# Mutating an antibody against a restriction-modification methylation subunit

The surface this antibody covers combines a short helix, the loop that follows it, and several strands with their connecting turns. Charged side chains lie among aliphatic and aromatic ones. The target is the methylation subunit of a type II restriction-modification system from Gammaproteobacteria, and the binder is an Fv, a pair of heavy-chain and light-chain variable domains.

Target sequence: MATIVNTKLGEHRGKKRVWLEGQKLLREGYYPGMKYDLELKDSQVVLRVKEEGKFTISKRERNGRVSPIIDLTVQELATVFDGVEMLRVFIRNGAIVISAHHQQERVIERVNRLISKLENGESLSVCSLFHGGA

Starting Fv: VH: QVQLQQPGAELVKPGTSMKLSCKASGYTFTNNPLHWVKQRPGQGLEWIGMIHLEVDYPKYNENFKSKATLTVDKSSSTAYMQFSSLTSEDSAVYYCVRFGLISSDSYNPNHYWGQGTTLTVSS VL: DIVLTQSPASLAVSLGQRATISCRASESLDEFFANEMHWYQQKPGQPPKLLIFRVSKLSSGIPVRFSGSGSRTDFTLTINPVEADDVATYYCHQQMLQPTTFGSGTKLEIK

This is the structural model for those sequences.
């Protein structure tokens, strides 16, 4: 099984940012000092651990504890995730897969909750249907 | 060259505790965990656990949690496996291993095995 | 835990013939990283020696008469032709799912 993280696509100094840290990385075998490369797909960014990768997992030391950090602020994030607000990250030994967590799924979930309320006889306002359907 | 140095043999009495060592040299030791593997005579390989030099986050095979404690000494680049109360079932060869990571260098994955320590637990 | 089952447990092959060793995983290894299946050769008194990594890639210095194949749950090590130096025990090893696990081993002997 992989560790799944839903996170916001961040921004730092005008560039898109992905930040992963801590136990979720350690659990899947990602340690400070490990090197990795990025592989781009149509809708995904894949981090692959390599002995001679271009990027390095950094560390944070807090209260005597050391934890890993993956901090990506690369142009490729803006290209792959244009218009994306939320990400779904699969963390597994050997590679990390970063995908968009599509807004369409969230809208469908909201509509399904509204339909459930109607089936249960709950009232809805006209404003809610036209304005709050976002 | 990465090298993992282990003592060749240890003879101990039942009921004692002891610590096996694995000294790493050659590469930066801190970016890959060290693994420990047990092999009884004529038997297969059993994974015991792993430990990273810099991160205090050892992992253990469930079957070895009560038997072994993994530690490191960063200053000497040495990993240790400490046994609790030894029995004859602990007699085996113990390897320390640095498993290689997947890399673009597909012909040399850098798997490094120590020569193994033969532990004999005998009255 | 992924259990790796090797067959046969022992194998006797004439010099110059083909030896085939199977390794079956208890769960499919076909996720993004399913190709972390490795093969080792071990001779008495020595640590294991890496032969094949990532299913089919030949480790440095290993003769081309060793080859590997497979996917999902079924993996194969092939030695062709078998030479006297190949007398050893062979292990498969998966490094994809934690904990990392080893196969039960296959002893190769010459008839």
């Amino acid at each position: 099984m992989a560790t799944i993280v839903n996170t916001k696509l961040g921004e730092h100094r005008g560039k898109k940012r992905v930040w992963l840290e801590g136990q979720k990385l350690l659990r899947e075998g990602y340690y400070p000092g490990m090197k990795y490369d990025l592989e781009l797909k149509d809708s995904q960014v894949v981090l692959r651990v390599k002995e001679e990768g271009k990027f390095t997992i950094s560390k944070r030391e807090r209260n005597g504890r050391v934890s890993p950090i993956i901090d990506l602020t690369v142009q490729e994030l803006a290209t792959v995730f244009d218009g994306v607000e939320m990400l779904r990250v699969f963390i597994r030994n050997g590679a990390i897969v970063i995908s968009a967590h599509h807004q369409q799924e969230r809208v469908i979930e909201r509509v399904n909750r509204l339909i459930s309320k109607l089936e249960n006889g709950e009232s809805l306002s006209v404003c809610s249907l036209f304005h709050g359907g976002a | 060259q990465v090298q993992l140095q282990q003592p060749g043999a240890e003879l101990v009495k039942p009921g004692t505790s002891m610590k096996l060592s694995c000294k790493a040299s050659g590469y930066t030791f801190t970016n890959n965990p060290l693994h420990w593997v047990k092999q009884r005579p004529g038997q297969g390989l059993e994974w015991i656990g792993m430990i990273h030099l810099e991160v205090d986050y050892p992992k253990y095979n469930e079957n070895f949690k009560s038997k072994a404690t993994l530690t490191v000494d960063k200053s000497s680049s040495t990993a240790y496996m400490q046994f609790s109360s030894l029995t004859s079932e602990d007699s085996a060869v113990y390897y320390c291993v640095r498993f290689g990571l997947i890399s673009s260098d597909s012909y040399n994955p850098n798997h490094y095995w120590g020569q193994g320590t033969t532990l004999t637990v005998s009255s | 835990d992924i259990v790796l089952t090797q067959s046969p447990a022992s194998l006797a092959v004439s010099l110059g013939q083909r030896a085939t060793i199977s390794c079956r995983a208890s769960e499919s290894l076909d996720e993004f990283f399913a190709n972390e299946m490795h093969w080792y050769q071990q001779k008495p008194g020595q640590p294991p020696k890496l032969l094949i990594f990532r299913v089919s890639k030949l480790s440095s210095g290993i003769p081309v008469r060793f080859s590997g194949s497979g996917s999902r749950t079924d993996f194969t090590l092939t030695i062709n032709p078998v030479e006297a130096d190949d007398v050893a025990t062979y292990y498969c090893h998966q490094q994809m799912l934690q904990p990392t696990t080893f196969g039960s081993g296959t002893k190769l002997e010459i008839k």

Numbering runs sequentially along each chain shown and follows no antibody convention. The structures and binding effects here all come from prediction, so they are plausible guesses rather than measurements.

At the start, heavy-chain CDR-H1 and CDR-H2 cover the target from Q23 to G33, while CDR-H3 lies along target V49 to E51. The light chain meets the stretch from target R92 to V97. Each mutant is compared with the parent sequence, the best design so far.

## Heavy-chain H52I and light-chain M96N

This mutant scores below the parent sequence. Heavy-chain H52 originally rests against target Y31, and light-chain M96 grazes target R92 and N93. Branched isoleucine may fit the tyrosine less well than a flat histidine ring does, but the mutant cannot be placed reliably, and either mutation could be responsible.

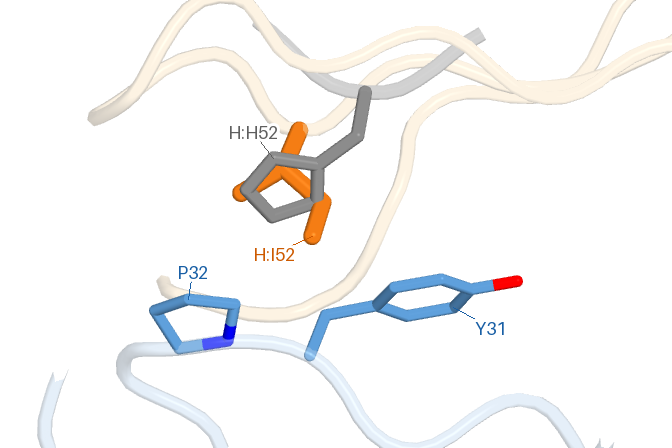
Heavy-chain H52I beside target Y31 and P32, with the old side chain gray, the new one orange and target residues blue. Dashes in these pictures mark polar contacts in a single prediction; the text counts only contacts that most of the models share.

## Light-chain E31M

E31M is expected to reduce affinity. The glutamate has no stable contact with the target, and the mutant's binding position is uncertain, so contacts do not explain the loss. Removing a negative charge near target R92 is one possible cause.

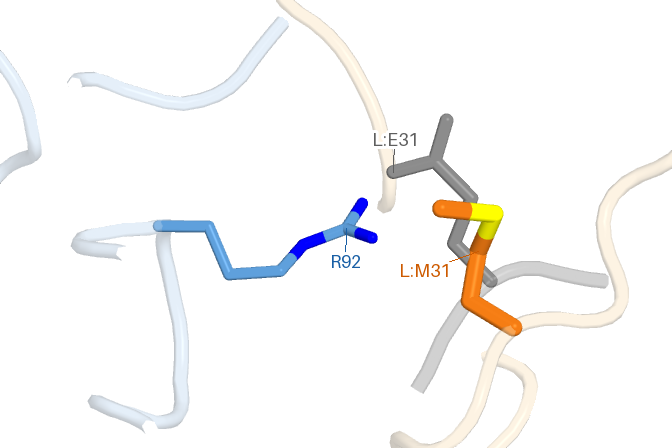
Light-chain E31M with target R92.

## Heavy-chain D56G/I102L

The pair scores far below the parent sequence. Heavy-chain D56 makes no consistent contact, and I102 only brushes target V49 and K50. Glycine adds flexibility and leucine moves a side-chain branch, so the loops may change shape, though there is no dependable mutant complex to confirm it.

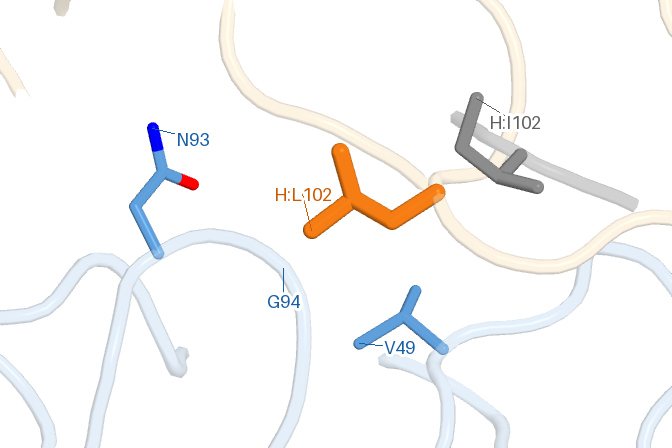
Heavy-chain I102L with target V49, N93 and G94.

## Heavy-chain V55L/S104Q

Together, these mutations are expected to reduce affinity. Heavy-chain V55 nestles against target L26, Y31 and P32, while S104 skims target K50. Both replacements are larger, and leucine might crowd the hydrophobic patch, but the mutant's placement is too doubtful to tell.

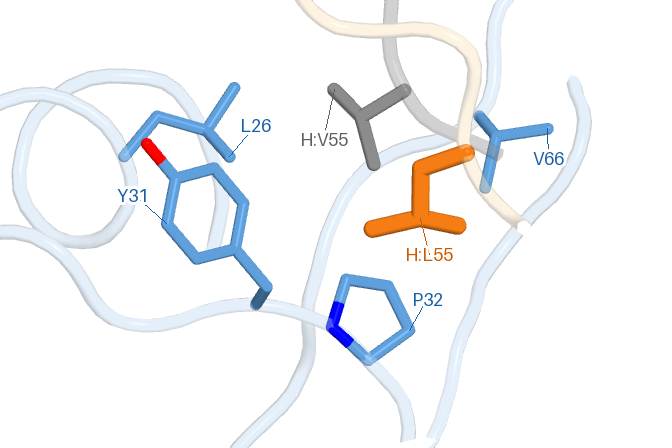
Heavy-chain V55L, laid onto the earlier design's pose, with target L26, Y31, P32 and V66.

## Heavy-chain E54Q

E54Q scores below the parent sequence, which is still the starting Fv. The glutamate forms a salt bridge with target K59. Glutamine is similar in size but neutral, which suggests that the charge matters, although no reliable binding arrangement emerges for the mutant.

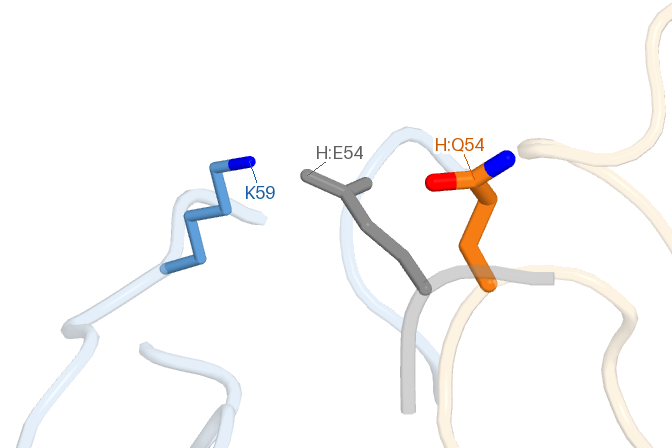
Heavy-chain E54Q with target K59.

## Heavy-chain Y107D and light-chain L97M

This combination is expected to enhance affinity and becomes the parent sequence. Heavy-chain position 107 has no lasting target contact before or after. Light-chain L97 leans on target R92, whereas the more flexible methionine only grazes R92 and N93.

Elsewhere in the light chain, F33 gains contact with target G94, Q98 hydrogen-bonds to the backbone of target E28, and F32 leaves target V97. The benefit may come from this resettling, and neither mutation can take the credit alone.

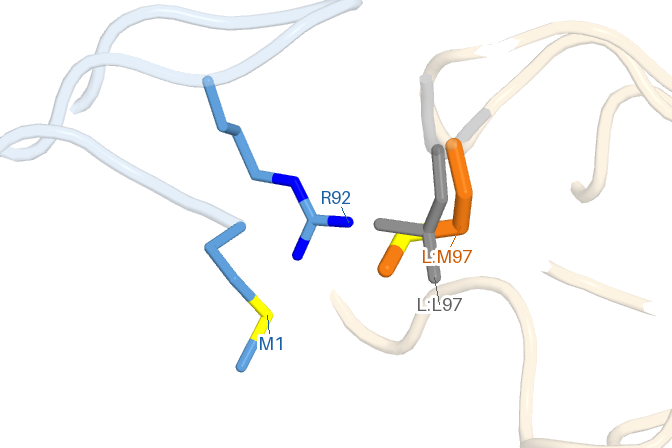
Light-chain L97M with target M1 and R92.

## Light-chain E31D/E36H

The mutant scores above the parent sequence, and both mutations carry forward. Aspartate at position 31 forms a salt bridge with target R92 that glutamate did not, perhaps because the shorter side chain positions the charge better. Position 36 makes no steady contact in either form.

Heavy-chain S103 also gains hydrogen bonds with target R48 and V49. In exchange, salt bridges from heavy-chain D105 to target K50 and from light-chain D30 to target R92 disappear, as does the light-chain Q98 hydrogen bond. The new bridge is thus one part of a wider rearrangement.

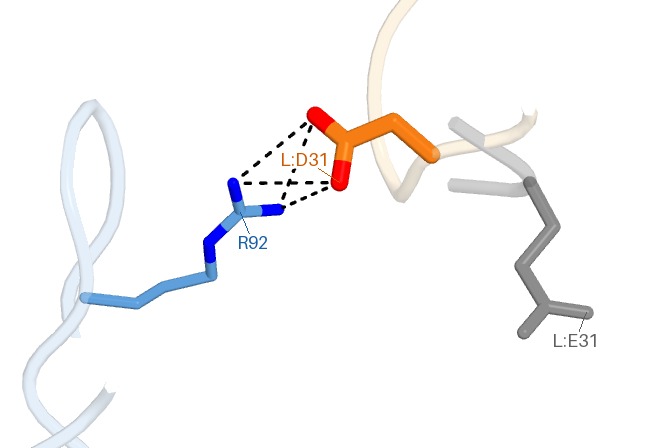
Light-chain E31D with target R92, the old binder laid onto the new pose.

## Heavy-chain Y57E/S103E

These mutations are expected to reduce affinity sharply. Heavy-chain Y57 lies across Q23, L26 and R27 of the target helix, and glutamate trades that coverage for a salt bridge with target R65. Heavy-chain S103 hydrogen-bonds with target R48, V49 and G94, while its replacement holds no stable contact. The new charge pair apparently cannot repay the loss of a broad ring and a small, close-fitting polar residue.

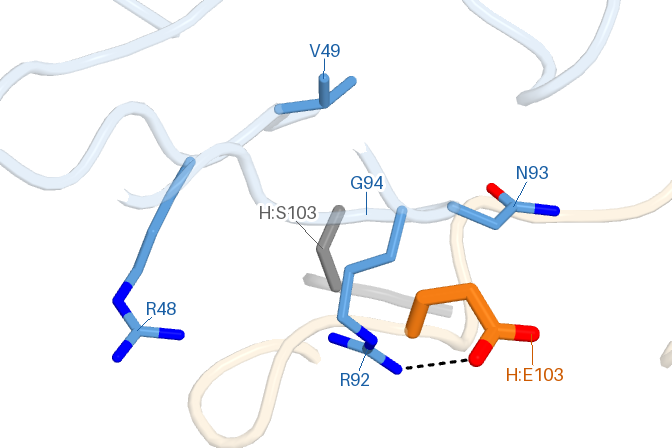
Heavy-chain S103E with target R48, V49, R92, N93 and G94.

## Heavy-chain L101M and light-chain F33L

This pair scores below the parent sequence. Methionine keeps the leucine's contacts with target K50 and E51 and exchanges V49 for M34. Light-chain F33 spans target R48, G94 and A95, but leucine there reaches only A95. The smaller footprint is a plausible cause, even though light-chain F32 picks up target R92 and V97, but the two mutations are not tested separately.

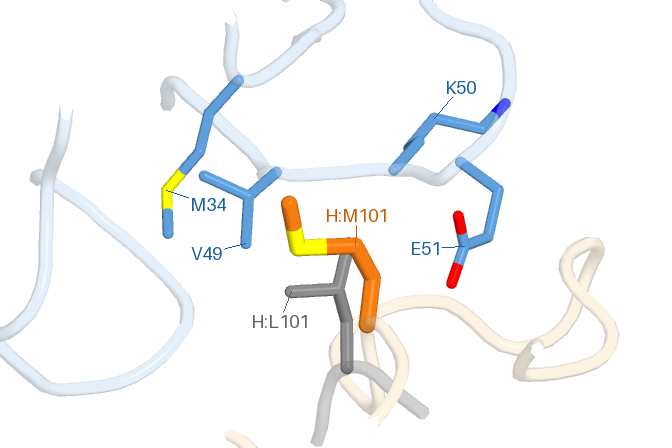
Heavy-chain L101M with target M34, V49, K50 and E51.

## Heavy-chain L101W

With tryptophan here, the design scores far below the parent sequence. Leucine fits against target V49, K50 and E51, and its backbone hydrogen-bonds to E51. The double ring is probably too bulky for that space, though the prediction does not settle on a position for the mutant.

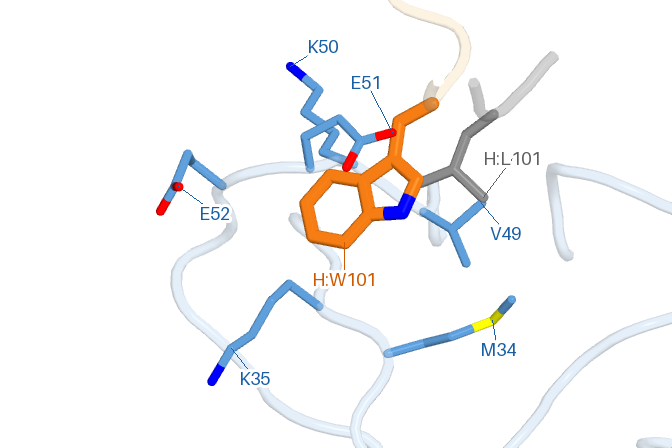
Heavy-chain L101W, laid onto the earlier design's pose, with target M34, K35 and V49 to E52.

## Heavy-chain E54K/Y57N

This mutant is expected to reduce affinity greatly. Lysine would put a positive charge opposite target K59, where glutamate makes a salt bridge, and asparagine offers the target helix much less surface than tyrosine. The mutant complex is uncertain, but both explanations agree with the earlier mutants at these positions.

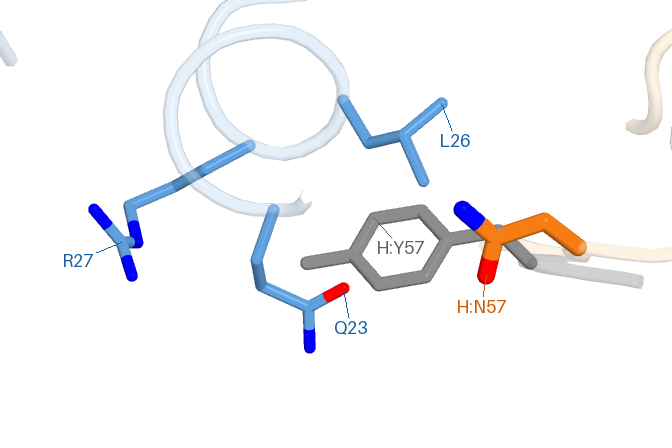
Heavy-chain Y57N, laid onto the earlier design's pose, with target Q23, L26 and R27.

## Heavy-chain D105R and light-chain D31S

The combination scores below the parent sequence. Heavy-chain D105 only brushes target R48 and K50. Arginine reaches target E39 for a salt bridge but also comes close to the positive K41 and R48. Meanwhile, light-chain D31S removes the bridge to target R92. Repulsion, the lost bridge or both may outweigh the new pairing.

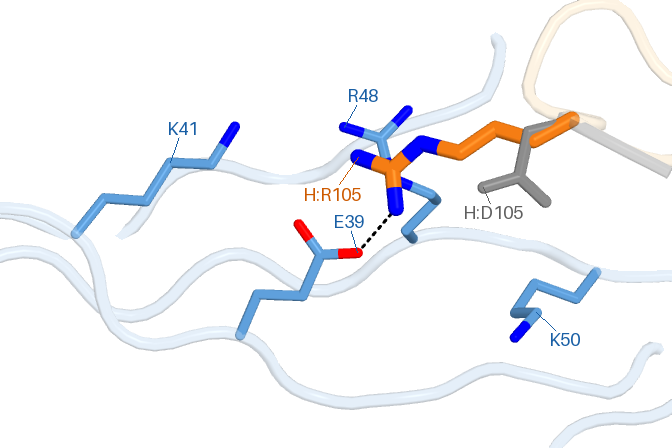
Heavy-chain D105R with target E39, K41, R48 and K50.

## Heavy-chain P33N and light-chain D31E

These changes are expected to reduce affinity. Both positions keep their partners: asparagine still meets target Y31, and glutamate still pairs with target R92. Farther away, heavy-chain S104 and D105 gain contacts around target K50, while heavy-chain R98 loses its salt bridge with target E51. The cost may therefore be indirect, arising from a shift in CDR-H3.

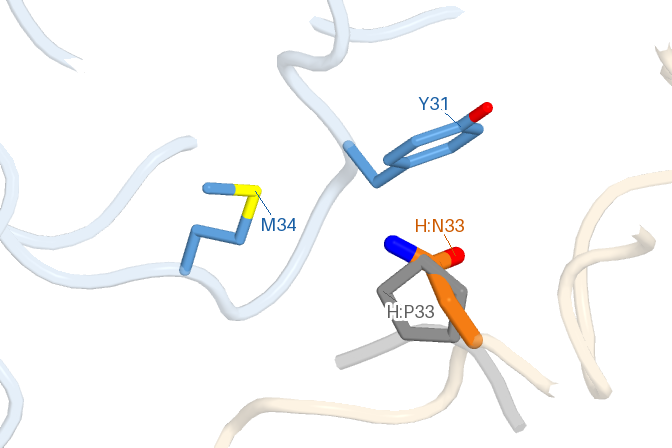
Heavy-chain P33N with target Y31 and M34.

## Light-chain F32V

F32V scores below the parent sequence. Phenylalanine sits against target A95, whereas valine makes only glancing contact with target R48. The short, branched side chain probably lacks the reach to cover this strand surface.

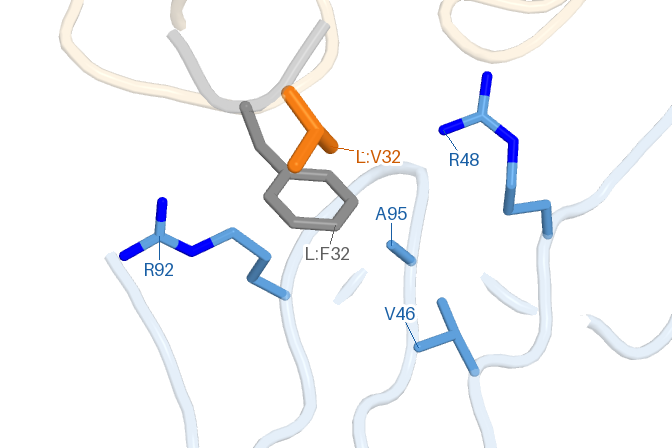
Light-chain F32V with target V46, R48, R92 and A95.

## Light-chain P99K

P99K is expected to enhance affinity and is kept. Neither proline nor lysine contacts the target consistently. Nearby, however, light-chain M96 settles against target N93 and M97 against target G29. Heavy-chain M50 gains target Y31, while heavy-chain I102 and S103 give up contacts. Removing proline's backbone constraint may let CDR-L3 fit more closely, and nothing shows that lysine itself is required.

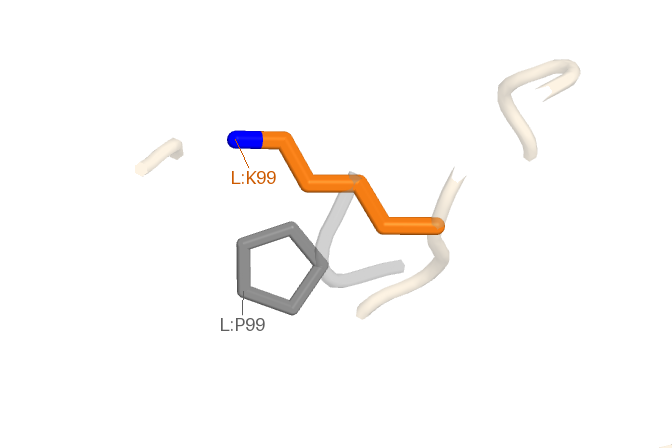
Light-chain P99K, with the old binder laid onto the new pose and no target residue near enough to draw.

## The resulting design

The best design carries heavy-chain Y107D and light-chain E31D/E36H/L97M/P99K. It scores far above the starting Fv, and its interface is predicted with confidence.

Final Fv: VH: QVQLQQPGAELVKPGTSMKLSCKASGYTFTNNPLHWVKQRPGQGLEWIGMIHLEVDYPKYNENFKSKATLTVDKSSSTAYMQFSSLTSEDSAVYYCVRFGLISSDSDNPNHYWGQGTTLTVSS VL: DIVLTQSPASLAVSLGQRATISCRASESLDDFFANHMHWYQQKPGQPPKLLIFRVSKLSSGIPVRFSGSGSRTDFTLTINPVEADDVATYYCHQQMMQKTTFGSGTKLEIK

Light-chain M97 now touches a broad patch formed by target G29, Y30, M34, V49, N93 and G94. Target N93 makes hydrogen bonds with light-chain D31, H36 and the M97 backbone. Light-chain D31 still lies against target R92, though no longer as a salt bridge.

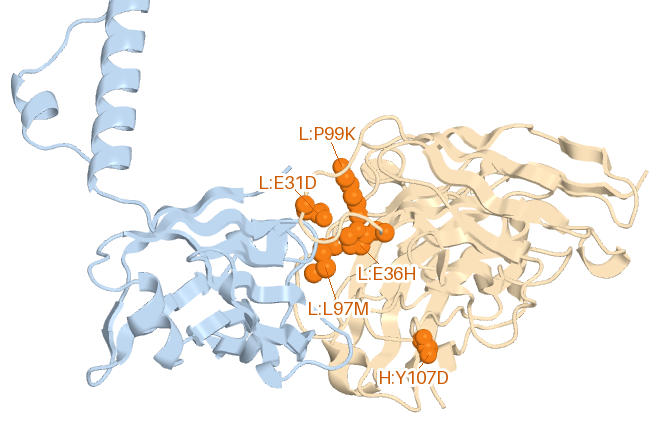
The whole final complex, with the target pale blue, the binder pale orange and side chains that differ from the start as orange spheres.

## What this target wants from a binder

On the heavy chain, the predictions favor a negative charge at position 54 opposite target K59, and a medium-sized hydrophobic residue such as leucine at 101 beside target K50 and E51. They also support keeping H52, V55 and Y57 against the target's helix and adjoining loop, though that evidence comes from paired mutations.

On the light chain, they favor a large aromatic side chain at 32, and probably at 33, over the target's strands. Aspartate at 31, histidine at 36 and methionine at 97 suit the region around target N93 as a set, with their individual contributions unresolved. Lysine is preferred to proline at 99, apparently through its effect on the loop.

The changes to avoid are neutralizing or reversing heavy-chain E54, placing tryptophan at heavy-chain 101, and shrinking the aromatic residues that touch the target. The predictions also disfavor mutants that gain a salt bridge while giving up broad, close packing or crowding like charges together.